Side-chain swaps in a nanobody against ribosomal protein L7Ae

The surface covered by the binder was made of a helix, the loops at either end of it and the neighboring strands of the target, ribosomal protein L7Ae from Bacillales. The binder was a nanobody, a single antibody domain with three variable loops (CDR1, CDR2 and CDR3) on a supporting framework.

Target sequence: MSNEKARSLNQDSYVIGLKQTTKALMKHNVQMVIIAQDVNIHILSKVLSLAFETGVPIDFRPTRQELGSHYGIEVNATVVALLK

Starting nanobody: QVQLVESGGGLVQAGGSLRLSCAASGRTSGAYGMGWFRQAPGKEREFVAVVRRETGGKDYAHSVKGRFTISRDNAKNTVYLQMNSLKPEDTAVYYCAVLAREYSSPYKPYWGQGTQVTVSS

Modelled complex:
């Protein structure tokens, strides 16, 4: 199962991973970004810069494994963007 | 509401040092951490360094590791960026940032106005 698979979880959908999250932020299509806390922050540099510039809320999960499992993903997830 | 005020920027020769400060005021309880980003002319804003509030854990961009040190003074709600061995490539506007939240809400990013750092060769 790909880290880039999108899935709707409530009235919206989500994307997984740095590349897809960056694309969604650039399109102003992000409701919230969720980040694994066990990731070095510098890897997330562009995602964080975009979230800060656009005022998009940020939440955290303790680990990549927990973030992946929460969204039904069988691989670890660094970041998830909840779409509008 | 959180307000951030950066200071300490300026003009410095390559190989020199500067120390940036960022004082936070307003509601900073529950902050995840405070950090620094920078933006050079014609480039995207990039992460520089962060210090986490709860653990004091620090993280740096690869381009600044070993040269820059982030630190904090919790009593003053202030973070510092000690920048040593400065290179012309470090020339940028440096922005302070904080992730803060009320109670159980998601963290919101807050951004300073920026301070210019110019490194001449």

Residues were numbered sequentially along each chain, with no antibody numbering scheme. All structures and effects on binding were computed, and none was tested by experiment. Each mutant carried one swap and was compared with the running best. At first that was the starting nanobody, which the model could not place reliably on the target.

Due to the swap of Leu99 to Tyr in CDR3, the predicted interaction was neither reinforced nor undermined. The binder had no dependable placement with either the aliphatic or the aromatic side chain, so no contacts could be compared. Leu99 was retained.

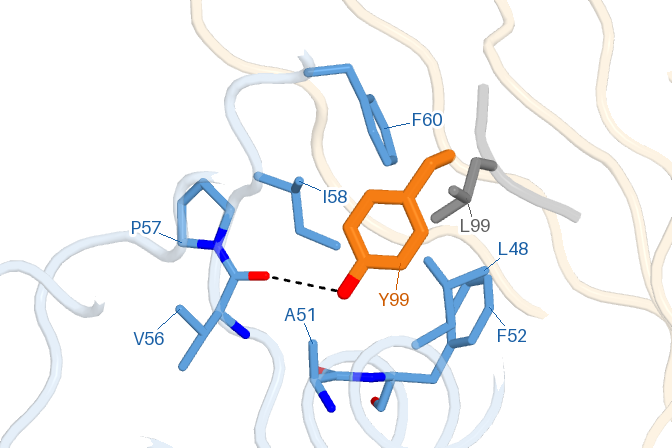
Binder Leu99 to Tyr, with the old side chain in gray, the new one in orange and target residues, including Leu48, Phe52, Ile58 and Phe60, in blue. These views use one predicted model apiece and draw its polar contacts as dashes; the description keeps to bonds found in a majority of the models.

Our model suggested that Tyr32 to Arg, in CDR1, hindered recognition of the target. A long, positively charged side chain replaced an aromatic ring, but the binding geometry was uncertain both before and after, leaving no contact to account for the decline. The swap was dropped.

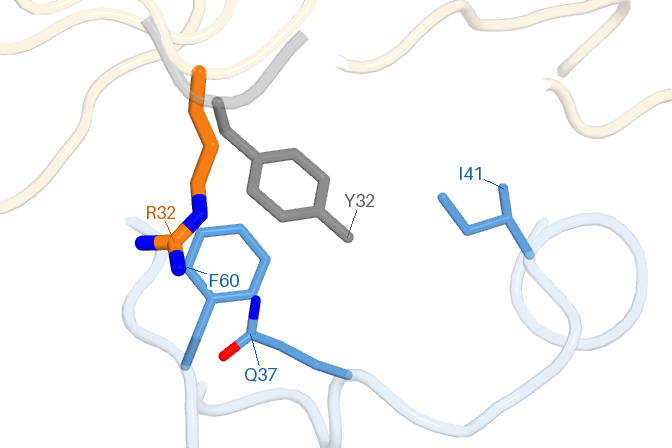
Binder Tyr32 to Arg, shown with target Gln37, Ile41 and Phe60.

Basically, Leu99 to Asn pushed predicted binding downward. This mutant also failed to settle into a trustworthy position. Asparagine is smaller and much more polar than leucine or tyrosine, so lost hydrophobic surface was a possible cause, though there was no reliable interface in which to check it. Leucine stayed.

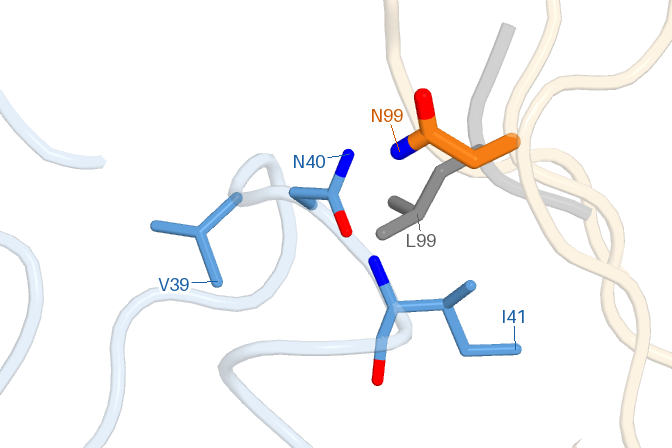
Binder Leu99 to Asn, with the old binder laid onto the new pose beside target Val39, Asn40 and Ile41.

By the model's reckoning, the Gly33 to Tyr mutant was a stronger binder than the running best. With glycine at this CDR1 position, the complex had been poorly defined. With tyrosine it took on a definite arrangement, in which the new ring lay against target Ile41 and Leu48 from the helix and Phe60 from a strand. Glycine has no side chain to offer such a hydrophobic cluster, and a ring spanning all three residues plausibly anchored the nanobody. This mutant became the running best.

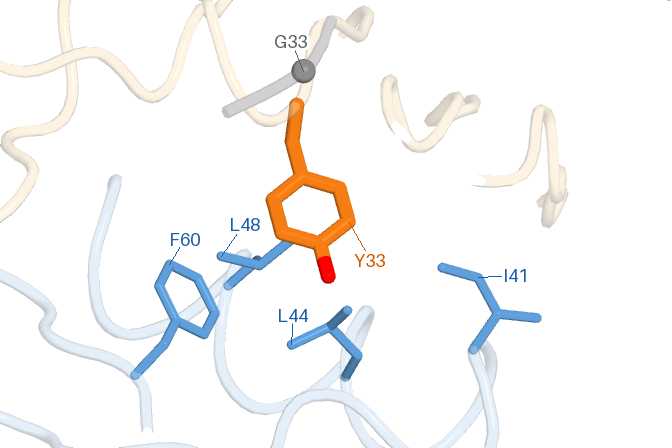
Binder Gly33 to Tyr, shown with target Ile41, Leu44, Leu48 and Phe60.

In the presence of Tyr110 to Leu, in CDR3, modeled binding appeared essentially unaffected. The tyrosine had only grazed target Phe52, and the leucine did the same. Next door, binder Pro109 gained contacts with target Ala51 and Val56, without a clear benefit. Position 110 seemed too peripheral for the choice between these side chains to matter, and tyrosine was kept.

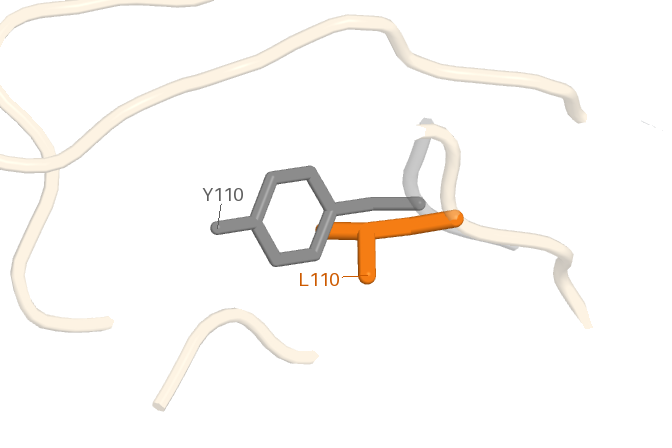
Binder Tyr110 to Leu, with no target residue close enough to be drawn.

After Gly57 to Tyr, in CDR2, the predicted affinity was about the same. Glycine had been at the edge of contact with target Ile41, and the much larger tyrosine made no more of it. Elsewhere, binder Tyr32 stopped packing against target Gln37. The added ring apparently found no surface to cover, and the swap was not carried forward.

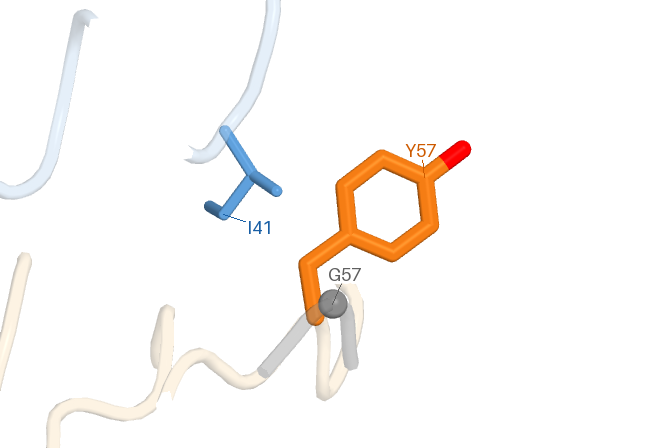
Binder Gly57 to Tyr, shown with target Ile41.

Due to Tyr32 to Lys, the modeled interaction was reinforced. The tyrosine had hydrogen-bonded to target Gln37 and rested against both Gln37 and Phe60, whereas the lysine kept only the Phe60 contact. The carbon stretch of a lysine can lie along an aromatic ring while its charged tip stays in water, but the shorter set of contacts did not explain the gain. Nor was positive charge an obvious answer, since arginine had fared worse here, albeit before Tyr33 was present. Lys32 joined Tyr33 in the running best.

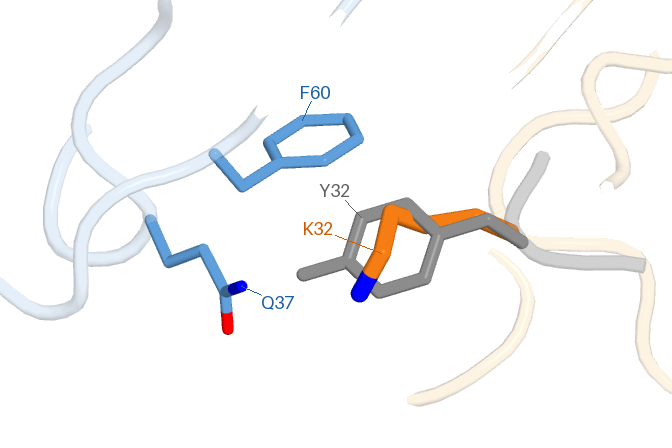
Binder Tyr32 to Lys, shown with target Gln37 and Phe60.

Our model suggested that Ala100 to Arg, in CDR3, weakened recognition of the target. Neither residue made lasting contact with the target, so any cost was probably indirect. A bulky, charged side chain might have disturbed the loop next to binder Leu99, but the contacts did not show this. Alanine was retained.

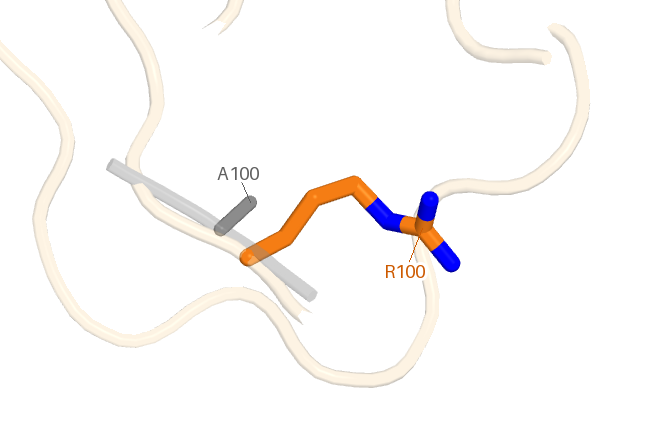
Binder Ala100 to Arg, with no target residue near enough to be drawn.

Basically, Val50 to Ala, in CDR2, moved predicted binding downward. Valine had sat against target Ile41, which the shorter alanine hardly reached, and the nanobody shifted. Binder Tyr33 lost target Leu48, and binder Asp59 lost its hydrogen bond and packing with target Ser45. New hydrogen bonds formed from the backbone of binder Arg45 to target Ser49, and from binder Asp59 to the backbone of target His42, but they evidently did not compensate. The two extra methyl groups of valine probably helped seat the binder on the helix, and Val50 stayed.

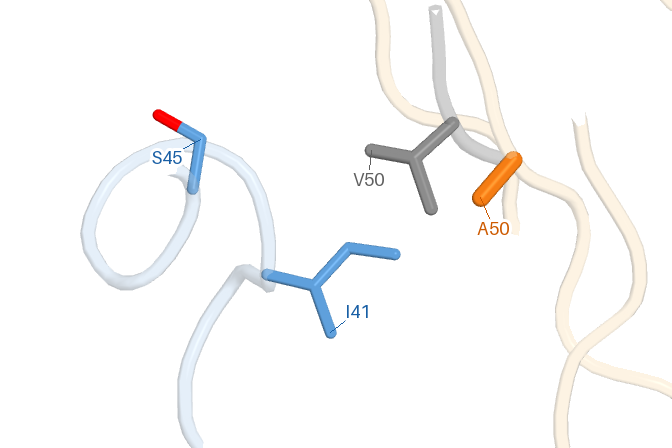
Binder Val50 to Ala, shown with target Ile41 and Ser45.

By the model's reckoning, the Pro109 to Met mutant was a far weaker binder than the running best. This CDR3 proline had fitted against target Phe52 and Gly55, where the helix gives way to a loop. Methionine reached to target Leu48 instead, and the binder changed position. Binder Tyr33 came away from target Leu48 and Phe60, and framework Phe37 came away from target Phe52. Proline is compact and restricts the backbone, so a long, flexible replacement may have spoiled both the local fit and the shape of the loop. The mutant was discarded.

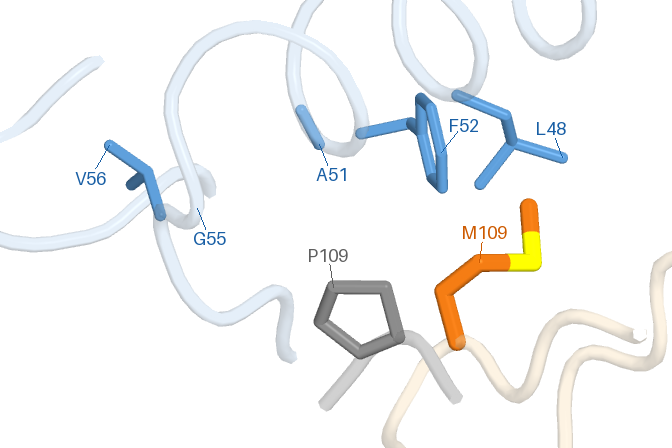
Binder Pro109 to Met, shown with target Leu48, Ala51, Phe52, Gly55 and Val56.

In the presence of Leu99 to Glu, predicted binding appeared greatly diminished. In the running best, the leucine nestled among target Phe52, Ile58 and Phe60. With glutamate, the model could no longer position the binder with confidence. Burying a carboxylate among nonpolar groups means stripping away its water with no partner in return, which was the likely penalty. That reading agreed with the earlier mutants, in which polar asparagine did worse and aromatic tyrosine was tolerated. Leu99 was kept.

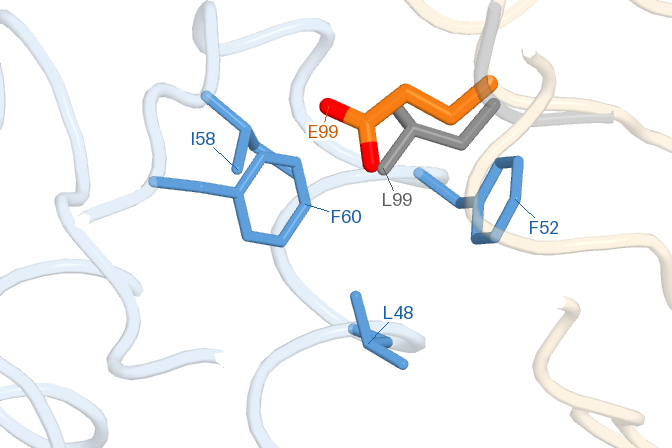
Binder Leu99 to Glu, with the mutant laid onto the earlier design's pose beside target Leu48, Phe52, Ile58 and Phe60.

After Tyr33 to Ile, the computed affinity was lower. Of the three target residues that tyrosine had touched, isoleucine kept Phe60 and gave up Ile41 and Leu48. Binder Arg52 picked up a contact with target Ile41, while binder Asp59 no longer packed against target Ser45. Hydrophobic character alone seemed insufficient here, probably because the short, branched side chain could not bridge the strand and the helix. Tyr33 remained.

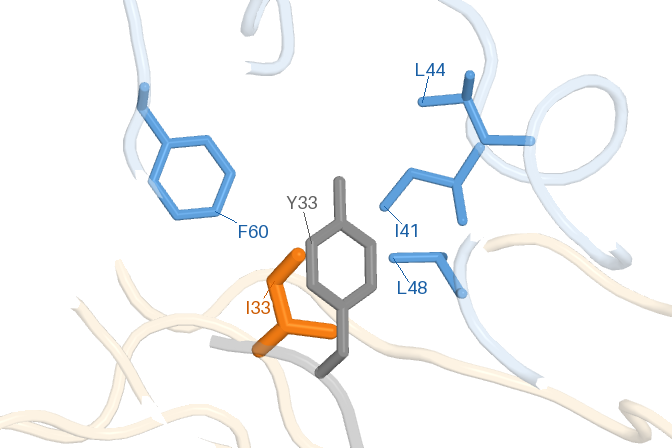
Binder Tyr33 to Ile, shown with target Ile41, Leu44, Leu48 and Phe60.

Due to Tyr107 to Leu, in CDR3, the predicted interaction was severely undermined. The tyrosine had done two jobs, forming a backbone-to-backbone hydrogen bond with target Ile58 and packing against Ile58 and Phe60. The leucine mutant had no well-defined bound position. Leucine has the same backbone groups, so the broad ring was probably what held this part of the loop where it could pair with the target strand. The swap was rejected.

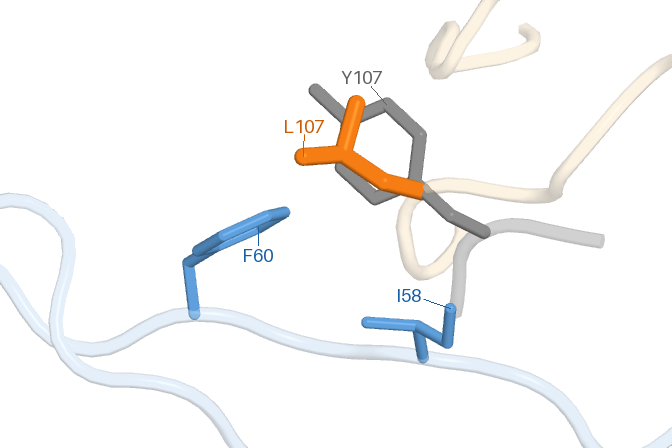
Binder Tyr107 to Leu, shown with target Ile58 and Phe60.

Our model suggested that Tyr33 to Phe impaired recognition of the target. Phenylalanine touched the same target residues as tyrosine, Ile41, Leu48 and Phe60, and framework Trp111 even gained a hydrogen bond to the backbone of target Phe52. The only chemical difference was the missing hydroxyl, for which no bond to the target had been seen, so the contacts left the decline unexplained. Tyrosine was retained.

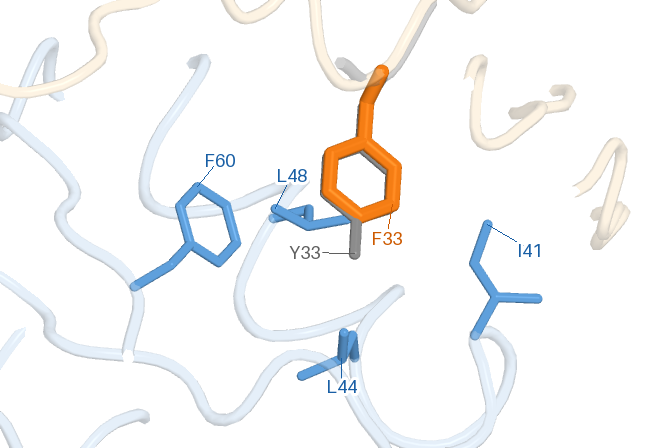
Binder Tyr33 to Phe, shown with target Ile41, Leu44, Leu48 and Phe60.

Basically, Lys58 to Ser, in CDR2, pushed predicted binding upward. Both residues only brushed target Ile41 and His42. The one new contact was distant, between binder Trp111 and target Glu53. Removing a long, charged side chain that had no partner on the target may have let the nanobody settle better, although the local contacts offered no direct evidence. Ser58 was added to the running best.

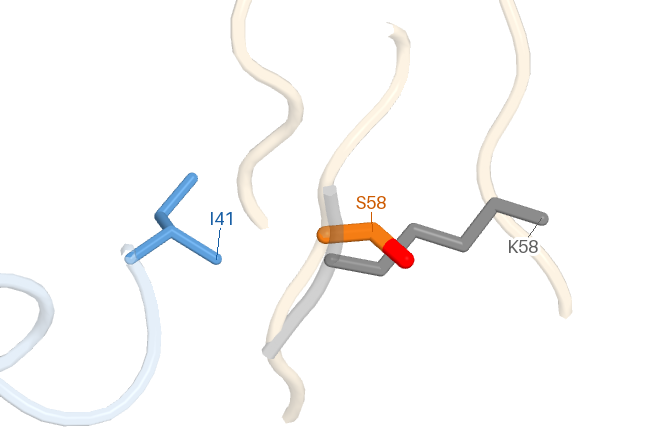
Binder Lys58 to Ser, shown with target Ile41.

By the model's reckoning, the Ala31 to Ile mutant was about as good a binder as the running best. Neither side chain at this CDR1 position stayed in touch with the target, so the extra hydrophobic bulk presumably had nothing to bury itself against. Ala31 was left in place.

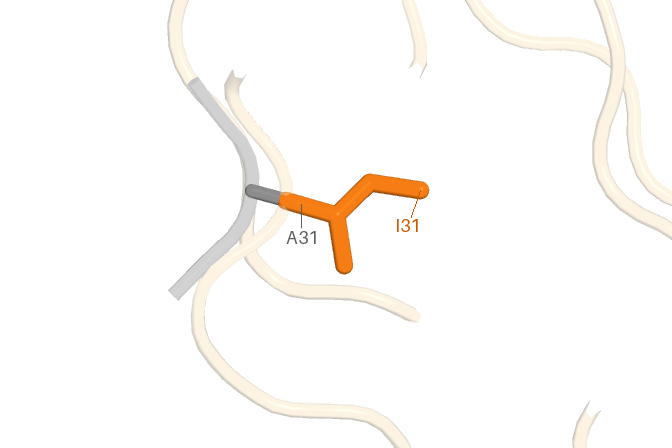
Binder Ala31 to Ile, with no target residue within drawing distance.

In the presence of Pro109 to Ile, modeled binding appeared sharply diminished. Isoleucine kept the contact with target Phe52 but lost Gly55. The binder framework also let go of target Glu53, as Phe37 and Trp111 lost their packing and Arg45 lost its salt bridge. New contacts of binder Tyr33 with target Leu44, and binder Val50 with target Ser45, did not make up for it. Two different hydrophobic replacements had now done badly, which pointed to the shape and rigidity of proline as the useful features. Pro109 stayed.

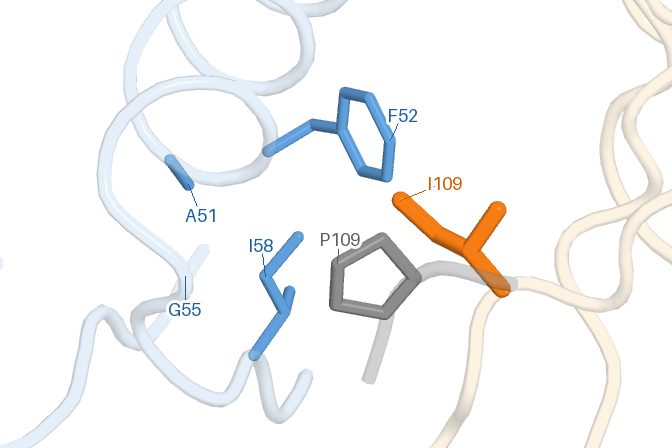
Binder Pro109 to Ile, shown with target Ala51, Phe52, Gly55 and Ile58.

After Gly57 to Ser, the predicted affinity was higher. Serine, like glycine, made only glancing contact with target Ile41, and no contacts changed elsewhere, so the interface gave no explanation. Serine might have steadied CDR2 by limiting backbone freedom. If so, its small size or polarity mattered too, because tyrosine had brought no gain here in an earlier design. Ser57 was carried into the running best.

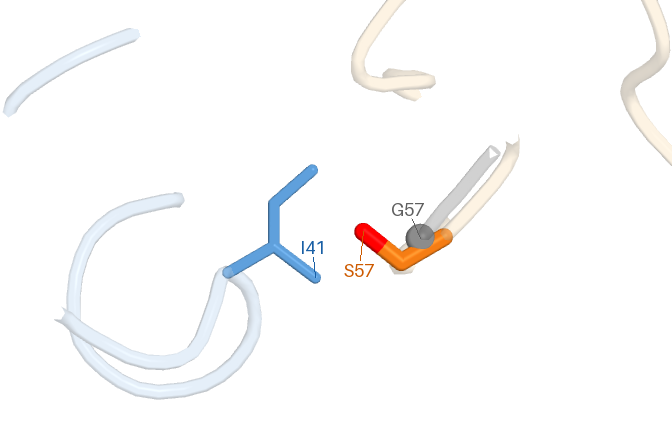
Binder Gly57 to Ser, shown with target Ile41.

Due to Pro106 to Ile, in CDR3, the contacts were rearranged but the predicted strength of the interaction was largely undisturbed. Proline had leaned on target Met32 and Pro57, whereas isoleucine lay against target Asp59. Binder Ser105 gained hydrogen bonds to target Asp59 and Arg61, and a backbone-to-backbone bond with target Phe60. Meanwhile, binder Tyr33 lost a contact with target Phe52, and binder Tyr107 stopped packing against target Ile58. The polar gains and hydrophobic losses may have canceled, and Pro106 was kept.

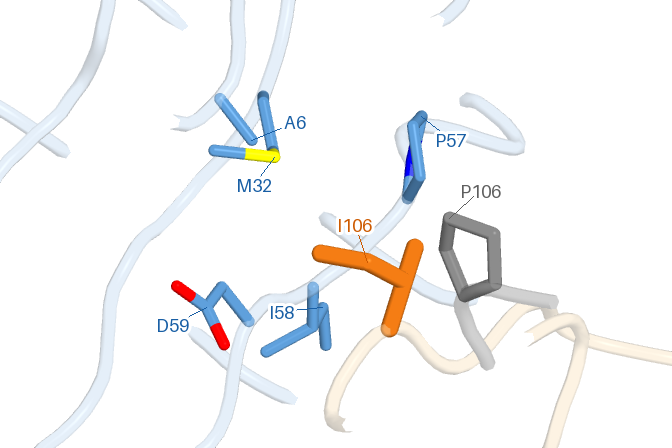
Binder Pro106 to Ile, shown with target Ala6, Met32, Pro57, Ile58 and Asp59.

The best design overall carried four swaps: Gly33 to Tyr, Tyr32 to Lys, Lys58 to Ser and Gly57 to Ser. It was predicted to bind far better than the starting nanobody, with a confidently modeled interface.

Final nanobody: QVQLVESGGGLVQAGGSLRLSCAASGRTSGAKYMGWFRQAPGKEREFVAVVRRETGSSDYAHSVKGRFTISRDNAKNTVYLQMNSLKPEDTAVYYCAVLAREYSSPYKPYWGQGTQVTVSS

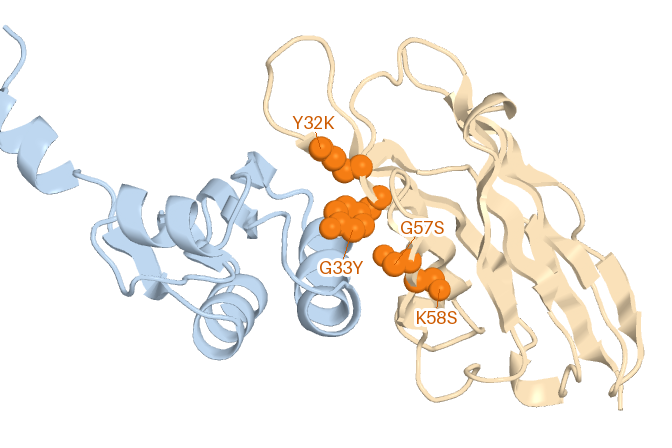
The whole final complex, with the target in pale blue, the binder in pale orange and the side chains that differ from the start as orange spheres.

The predictions favored a binder that covered the target's hydrophobic patch of Ile41, Leu48, Phe52, Ile58 and Phe60 with closely fitting side chains. On the binder, that meant tyrosine at 33 to span helix and strand, a nonpolar residue such as leucine at 99, and tyrosine at 107 with its backbone paired to target Ile58. It also meant proline at 109 against target Phe52 and Gly55, and valine at 50 against target Ile41. Binder Phe37, Ala97 and Trp111 completed the packing around target Phe52, though they were never varied.

Polar contacts ringed this core in the final model. Binder Arg45 formed a salt bridge with target Glu53, binder Asp59 hydrogen-bonded to target His42 and Ser45, and binder Arg52 bonded to the backbone of target Val39. None of these three was swapped. At the margins, the predictions favored serine at binder positions 57 and 58 and lysine at 32, which in the final model also hydrogen-bonded to target Gln37.

The predictions weighed most heavily against putting a negative charge at binder position 99, replacing Tyr107 with leucine, or exchanging Pro109 for a larger hydrophobic residue. They also disfavored trimming Tyr33 or Val50 and placing arginine at 100, while extra bulk at 31 or 57 brought no expected benefit.